Biochemist: An exposed beta strand offers backbone groups that want hydrogen bonds, while its side chains and nearby loops mix greasy, polar and charged surfaces. How does one small protein satisfy all that? Our target is a DUF3467 domain-containing protein from Chitinivorax, and the binder is a 91-residue minibinder.

Target sequence: MEPKSKSNPAGTFETDRRERRYANHLQVGYNHAEFLLDFGQLYEDSTGPLIHTRLVTGPEQLKAMTQLMQRCVEEYEDKYGLIDSPLEH

Starting binder: SVKIPVVVDVDLRLVKKGKLIFVNLVLFIRDKNTGKPLSGDEPSLVIPEFVPRTFSREKILNIVEYTVKDNVKDIYGTDDVEIKIKIEEEN

Modelled complex:
């Protein structure tokens, strides 16, 4: 058994920023090496997107995250009915 | 810091999708002085997004220019950016 500095609260400063932020807009940037996820808000009367969260991730990690999100959407639709998509009609 | 002046060639594709417009940017960034690509023959960055169907072309172009400049500054650390846009629209 390793004595862990896990009892060390050094990481707790970062966890104090656990407030959720609302996002309805995503810009995805990518190249060969990485994906950039820019989350924010955009409305019809906005002059442009108001980006509040910028993340970088790798291709393998993004693929796993996308599959997880798609699974959640499918399970939601199975239980509560189809979600209207703005991309159709 | 040393800032390399760049030219960004943007292939902009617009596709109407229901209540939204699909906006796809493909950026090819090159050194302005030599004309040589910074990332070889591959796109430097591809940026898809969806915007409301009601956005005008002028509004979309303003968003595109801001988006390109913001990403070039973030990735390459330069504000010295000349943008050239080639637009493809699909019905």
């Amino acid at each position: 058994m390793e004595p862990k500095s896990k009892s060390n609260p050094a990481g707790t400063f970062e966890t104090d920023r656990r407030e959720r932020r609302y996002a309805n807009h995503l810009q995805v940037g990518y190249n060969h090496a990485e994906f950039l996820l820019d989350f924010g808000q955009l409305y019809e009367d906005s002059t442009g997107p108001l980006i509040h969260t910028r993340l970088v991730t790798g291709p393998e990690q993004l693929k796993a995250m996308t599959q997880l999100m798609q699974r959640c959407v499918e399970e939601y639709e199975d239980k509560y009915g189809l979600i209207d998509s703005p991309l159709e009609h | 810091s040393v800032k390399i002046p760049v030219v960004v060639d943007v292939d902009l594709r617009l596709v109407k999708k229901g209540k939204l417009i699909f906006v796809n940017l493909v950026l090819f960034i090159r050194d302005k002085n030599t004309g040589k690509p910074l990332s070889g023959d591959e796109p430097s960055l591809v940026i898809p997004e969806f915007v409301p169907r009601t956005f005008s072309r002028e509004k979309i172009l303003n968003i595109v220019e801001y988006t390109v400049k913001d990403n070039v500054k973030d990735i390459y650390g330069t504000d010295d950016v000349e943008i050239k846009i080639k637009i493809e629209e699909e019905n």

Structural biologist: Every structure and effect we discuss is a computed prediction, not a measurement. At the start, the binder's third strand pairs with the target's strand running from His25 to Tyr30. Its helix and loops reach the target's Leu42 to Pro49 loop, Arg54, Pro86 and Leu87.

Biochemist: Each round alters the best design so far. First, the binder gets tryptophan in place of Glu42 and leucine in place of Phe55.

Structural biologist: Computed binding goes down. Both positions are in loops. Phe55 rests against target Leu42 and Glu44, whereas the smaller leucine reaches only Glu44. Glu42 only grazes the target, and tryptophan finds no lasting contact. The starting design stays.

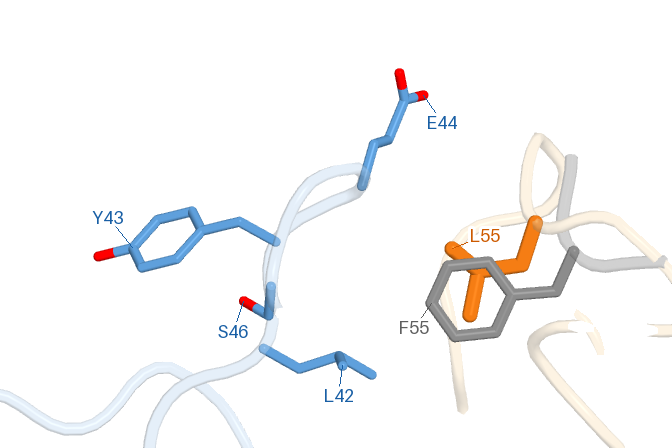
Leucine in place of Phe55 near target Leu42 and Glu44, with the old side chain gray, the new one orange and target residues blue. Each close-up shows one of several predicted models, with close polar atoms joined by dashes; only those that persist from model to model count as bonds in the text.

Biochemist: What about isoleucine in place of Leu20 and arginine in place of Glu49?

Structural biologist: That is computed to be unfavorable. On the second strand, isoleucine still covers target Pro86 and Leu87. On the third, Glu49 hydrogen-bonds to target His25 and Gln27; arginine lies against both but bonds only to Gln27. Either swap could be responsible.

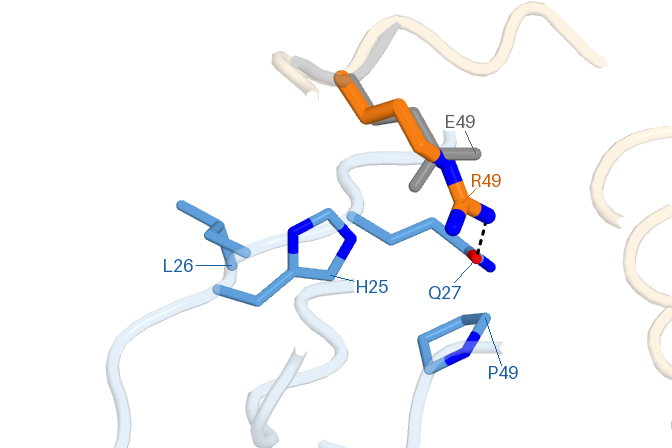
Arginine in place of Glu49, with target His25 and Gln27.

Biochemist: Next, tyrosine in place of Gly18 and tryptophan in place of Pro52?

Structural biologist: The modelled interface deteriorates sharply, and the binder sits differently. Pro52, on the third strand, nestles against target Leu42 and Glu44, but tryptophan has no stable partner, perhaps because it cannot fit there. Loop position 18 remains marginal.

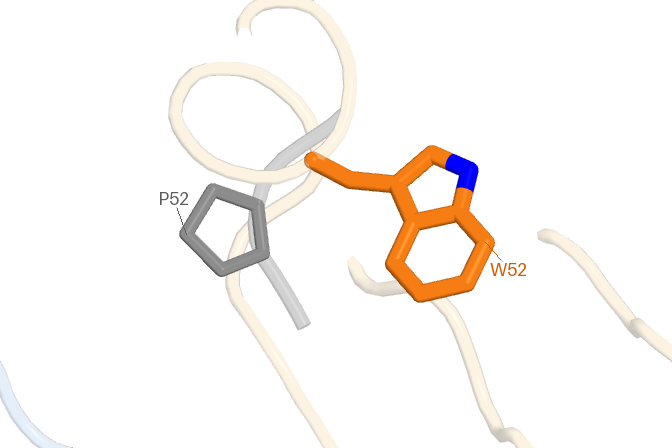
Tryptophan in place of Pro52, with the binders superimposed and no target residue near enough to draw.

Biochemist: And leucine in place of Ser44, with threonine in place of Leu45?

Structural biologist: These are predicted to diminish binding greatly, leaving no reliable placement. Both are on the pairing strand. Ser44 only brushes target Asn31, but Leu45 covers target Gly29 and Tyr30, so a shorter, more polar threonine may leave that surface bare.

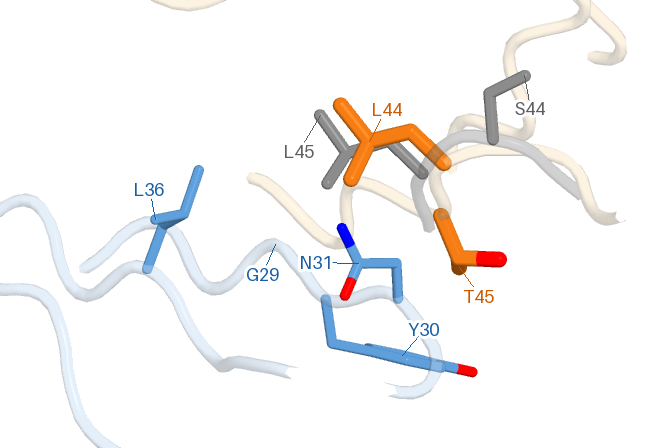
Threonine in place of Leu45 and leucine in place of Ser44, with target Gly29, Tyr30 and Asn31.

Biochemist: Suppose we have leucine in place of Ile47 and asparagine in place of Phe55.

Structural biologist: Computed binding goes down steeply, and the binder's position becomes uncertain. Ile47, on the pairing strand, lies over target Gly29. Leucine keeps its greasy character, while asparagine removes the ring against target Leu42, which seems the more disruptive change.

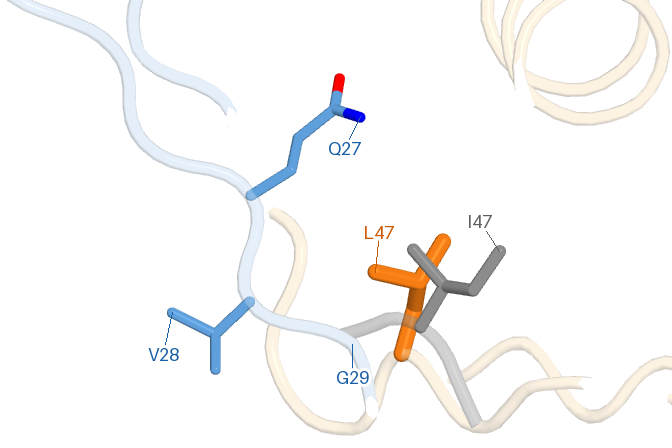
Leucine in place of Ile47, with target Gln27, Val28 and Gly29.

Biochemist: How about phenylalanine in place of Lys19 and tyrosine in place of Lys59?

Structural biologist: The pair is computed to be strongly unfavorable. Loop residue 19 keeps its backbone bond to target Pro86 and adds contact with target His89. From the helix, Lys59 bonds to the backbone of target Glu44 and Ser46 and leans on Thr47. Tyrosine bonds to Tyr43 and Ser46 instead, while the binder loses packing on target Gly29, Leu42 and Gly48. The stiff ring may disturb the surrounding fit.

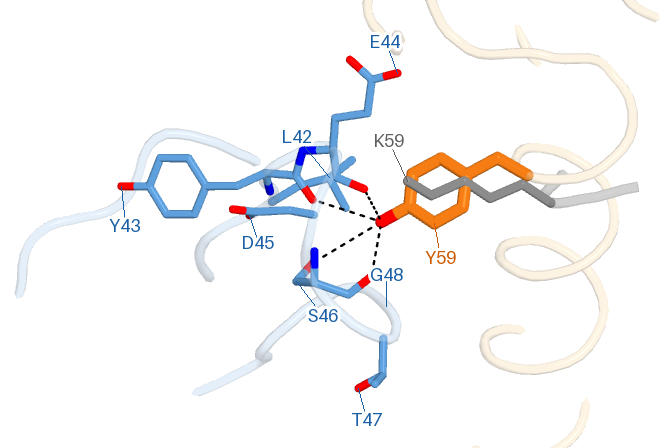
Tyrosine in place of Lys59, beside the target loop from Leu42 to Gly48.

Biochemist: Now histidine in place of Pro52, with asparagine in place of Phe55.

Structural biologist: The modelled interface deteriorates severely, with no trustworthy arrangement. Both original rings sit against target Leu42 and Glu44, and polar replacements probably suit that leucine poorly.

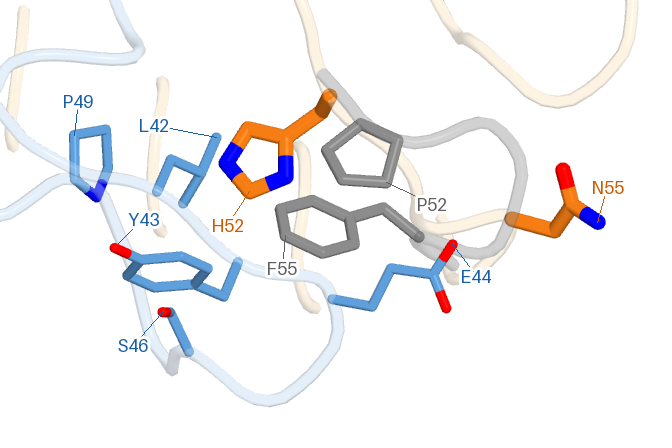
Asparagine in place of Phe55 and histidine in place of Pro52, overlaid on the earlier pose near target Leu42 and Glu44.

Biochemist: Isoleucine in place of Phe55, and methionine in place of Ile75?

Structural biologist: That is predicted to diminish binding. Isoleucine loses the ring's contacts, and binder Pro52 also leaves target Leu42 and Glu44, despite gains elsewhere. Being hydrophobic seems insufficient at 55. On the helix, Ile75 skims target Leu36, and methionine makes no lasting contact.

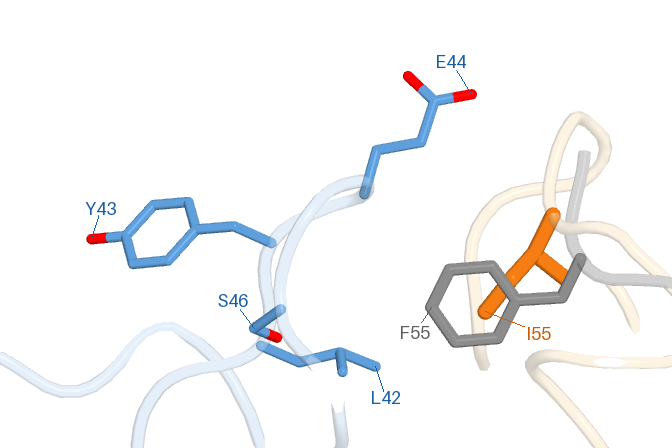
Isoleucine in place of Phe55, with target Leu42, Tyr43 and Glu44.

Biochemist: What happens with leucine in place of Lys17 and glycine in place of Pro52?

Structural biologist: Computed binding goes down a long way, without a dependable pose. Lys17, on the first strand, hardly reaches target Pro86 and Leu87. Glycine removes both proline's packing surface and its backbone rigidity, and either could matter.

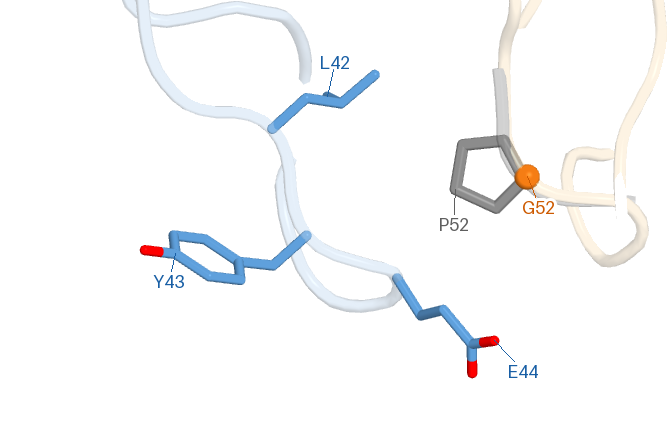
Glycine in place of Pro52, overlaid on the earlier pose near target Leu42 and Glu44.

Biochemist: Then valine in place of Lys17 and valine in place of Phe50?

Structural biologist: This is computed to be very unfavorable, and the placement is again unreliable. Phe50, on the pairing strand, makes a backbone hydrogen bond with target His25 and packs against target Leu87. Valine may be too short, though losing Lys17 could also contribute.

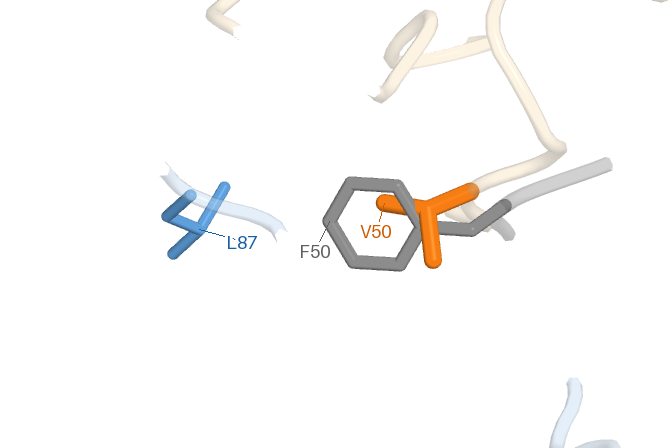
Valine in place of Phe50, with target Leu87.

Biochemist: Consider aspartate in place of Ser44 and lysine in place of Glu88.

Structural biologist: The modelled interface improves. Where serine only brushes target Asn31, Asp44 makes a backbone hydrogen bond with it. Binder position 88, in a loop, has no persistent target contact either way. The new bond may help, but the swaps are not separated. Both carry forward in the best design so far.

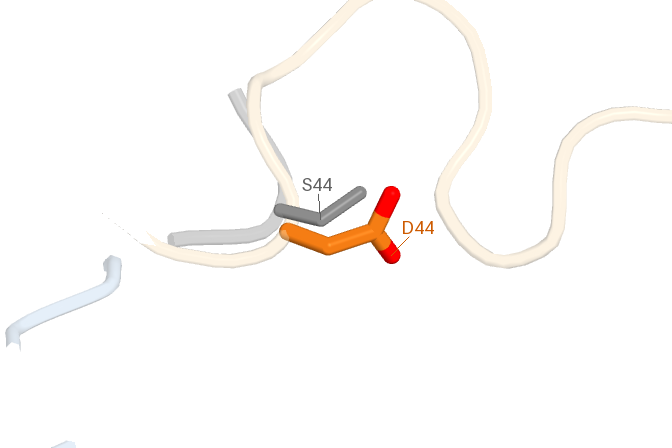
Aspartate in place of Ser44, with no target residue near enough to draw.

Biochemist: On that design, tyrosine in place of Pro52 and tryptophan in place of Phe55?

Structural biologist: They are predicted to diminish binding drastically, and no convincing pose emerges. Larger rings may crowd the patch on target Leu42 and Glu44 that the originals share.

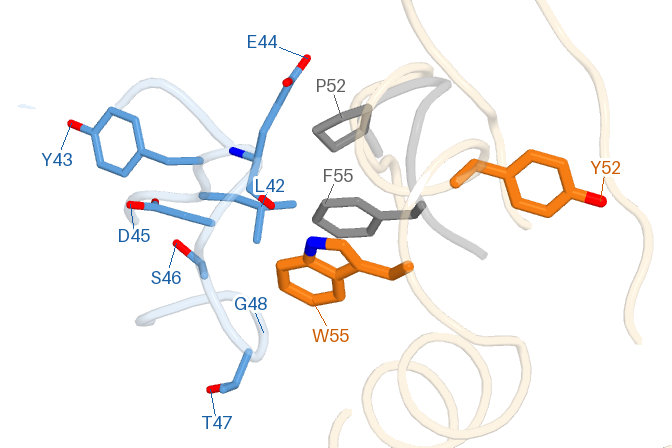
Tryptophan in place of Phe55 and tyrosine in place of Pro52, overlaid on the earlier pose near target Leu42 and Glu44.

Biochemist: What of tyrosine in place of Thr54 and leucine in place of Asn71?

Structural biologist: Computed binding goes down sharply. The loop tyrosine packs on target Glu44, which threonine only grazes, and helix position 71 stays peripheral, near target Asp38. But binder Pro48 loses its backbone bond to target Val28, and packing on target Gly29 and Leu42 goes too. A local gain apparently comes at the cost of strand pairing.

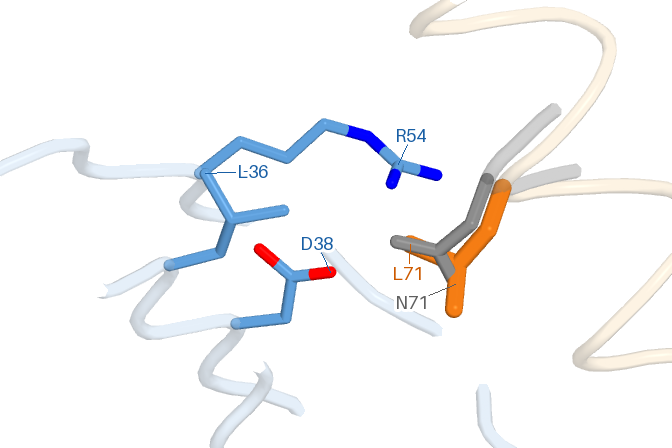
Leucine in place of Asn71, with target Leu36, Asp38 and Arg54.

Biochemist: Next is phenylalanine in place of Glu49, with leucine in place of Ile75.

Structural biologist: That is predicted to boost binding. Phenylalanine lies against target His25 and Gln27 without glutamate's hydrogen bonds, and binder Thr67 loses its bond to Gln27. Ile75 by now packs on target Leu36, as does its replacement. Since arginine at 49 accompanies a decline, an uncharged, flat face may suit this spot, though Leu75 could share the credit. Both swaps are kept.

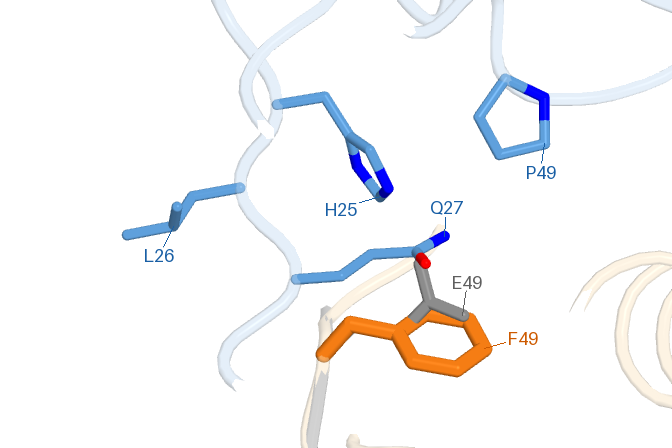
Phenylalanine in place of Glu49, with target His25 and Gln27.

Biochemist: And tryptophan in place of Phe50, with serine in place of Thr67?

Structural biologist: The modelled interface deteriorates. Tryptophan preserves the contacts with target His25 and Leu87, and the helix serine bonds to target Gln27, which threonine now scarcely touches. Binder Asp70 comes near target Asp38, so repulsion may contribute, but the contacts give no clear explanation.

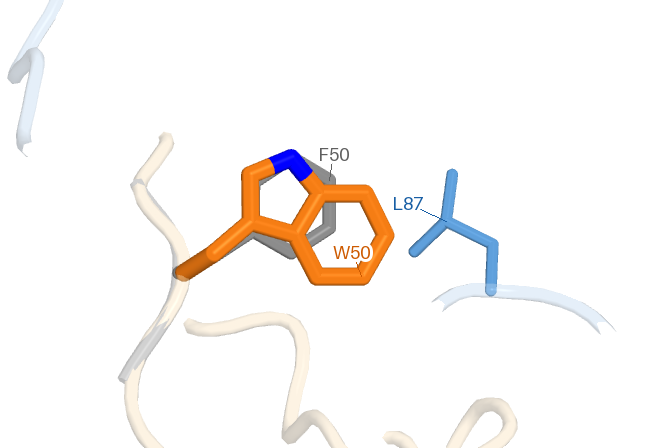
Tryptophan in place of Phe50, with target Leu87.

Biochemist: Asparagine in place of Leu20, and serine back in place of Asp44?

Structural biologist: Those are computed to be unfavorable. Asparagine gives up leucine's packing on target Pro86 and Leu87, and binder Lys19 loses its backbone bond to Pro86. That nonpolar patch probably wants a greasy partner. Both Asp44 and serine only skim target Asn31 here, so the earlier bond looks fragile.

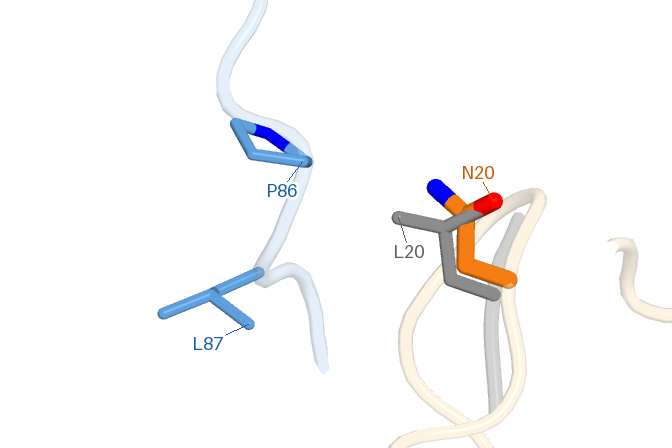
Asparagine in place of Leu20, with target Pro86 and Leu87.

Biochemist: How about glutamine in place of Asp44 and aspartate in place of Lys59?

Structural biologist: Computed binding goes down heavily. Position 44 stays marginal, but Asp59 loses all of lysine's hold on the target loop, and packing on target Val28, Leu42 and Gly48 disappears. Lysine can reach out and donate hydrogen bonds to backbone carbonyls, which a short carboxylate cannot.

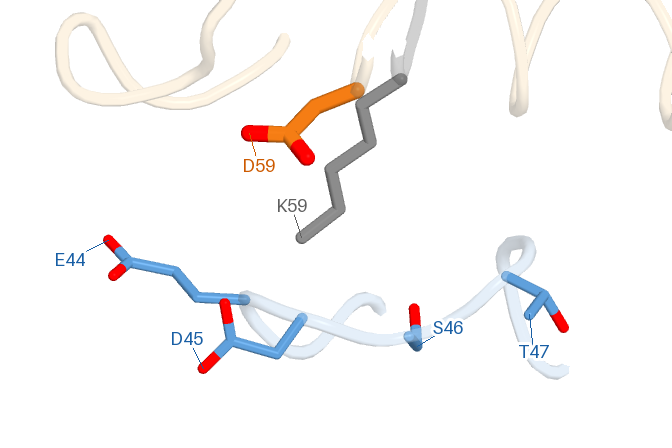
Aspartate in place of Lys59, with target Glu44, Ser46 and Thr47.

Biochemist: Then lysine in place of Asp44 and valine in place of Ile63?

Structural biologist: The swaps are predicted to diminish binding greatly. Lys44 hardly touches target Asn31. On the helix, Ile63 spans target Gly48 and Pro49, while valine reaches only Pro49. Binder Lys59 leaves target Thr47, and a salt bridge from binder Asp74 to target Arg54 breaks. The shorter side chain may loosen the helix's fit, although reversing the charge at 44 could matter too.

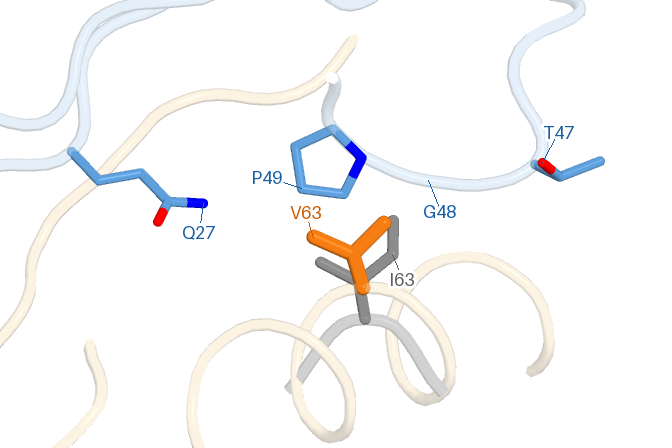
Valine in place of Ile63, with target Gly48 and Pro49.

Biochemist: What about leucine in place of Ile47 and glutamate in place of Pro48?

Structural biologist: Computed binding goes up, and both swaps are kept. Leu47 only grazes target Gly29, which isoleucine covers. Glu48 retains the backbone bond to target Val28 but loses proline's packing there. The contacts do not explain the gain, though removing proline might let the strand pair more regularly. Leu47 is tolerated here, which casts further suspicion on Asn55 in their earlier combination.

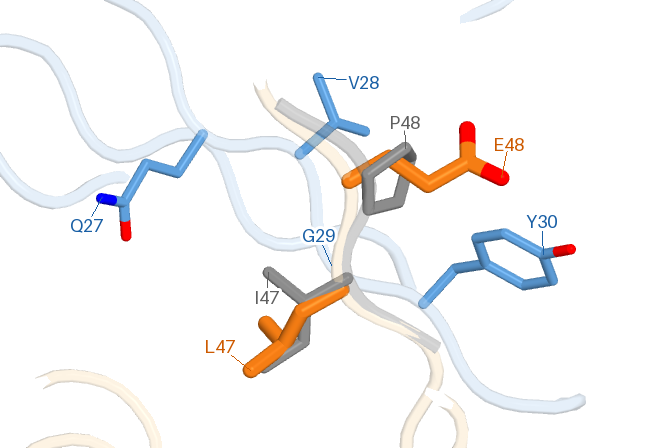
Glutamate in place of Pro48 and leucine in place of Ile47, with target Gln27 through Tyr30.

Biochemist: Which design is best overall?

Structural biologist: That one, carrying Asp44, Leu47, Glu48, Phe49, Leu75 and Lys88. Its modelled interface is confident and much improved over the start.

Final binder: SVKIPVVVDVDLRLVKKGKLIFVNLVLFIRDKNTGKPLSGDEPDLVLEFFVPRTFSREKILNIVEYTVKDNVKDLYGTDDVEIKIKIKEEN

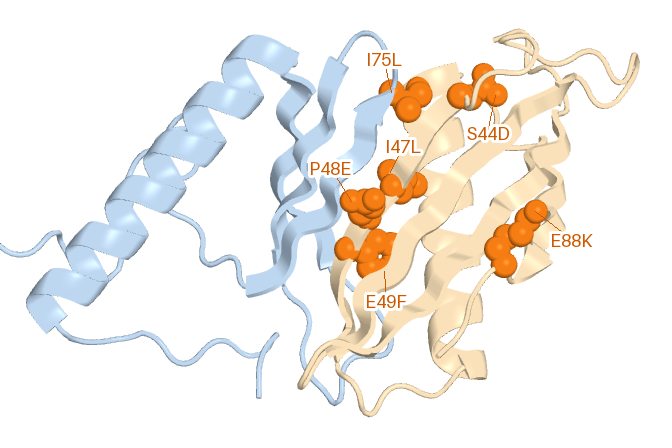
The final complex, with the target pale blue, the binder pale orange and the side chains that differ from the start as orange spheres.

Biochemist: So what does this target want from a binder?

Structural biologist: The predictions favor a paired strand, with binder residues 46, 48 and 50 making backbone bonds to target Tyr30, Val28 and His25. Along it, they favor Leu45 over target Gly29 and Tyr30, and Phe49 across target His25 and Gln27. Binder Val51, Pro52 and Phe55 cover target Leu42, while Leu20 and Phe50 meet target Leu87, and the backbone of Lys19 holds target Pro86. On the helix, they favor a long hydrogen-bond donor at 59, isoleucine at 63, aspartates at 70 and 74 facing target Arg54, and a hydrophobic residue at 75 against target Leu36.

Since the swaps come in pairs, individual preferences remain inferences. Still, the predictions argue against replacing Pro52, Phe55 or Lys59, putting polar residues at 20 or 45, resizing Phe50, shortening Ile63, or adding bulk that disturbs the strand pairing.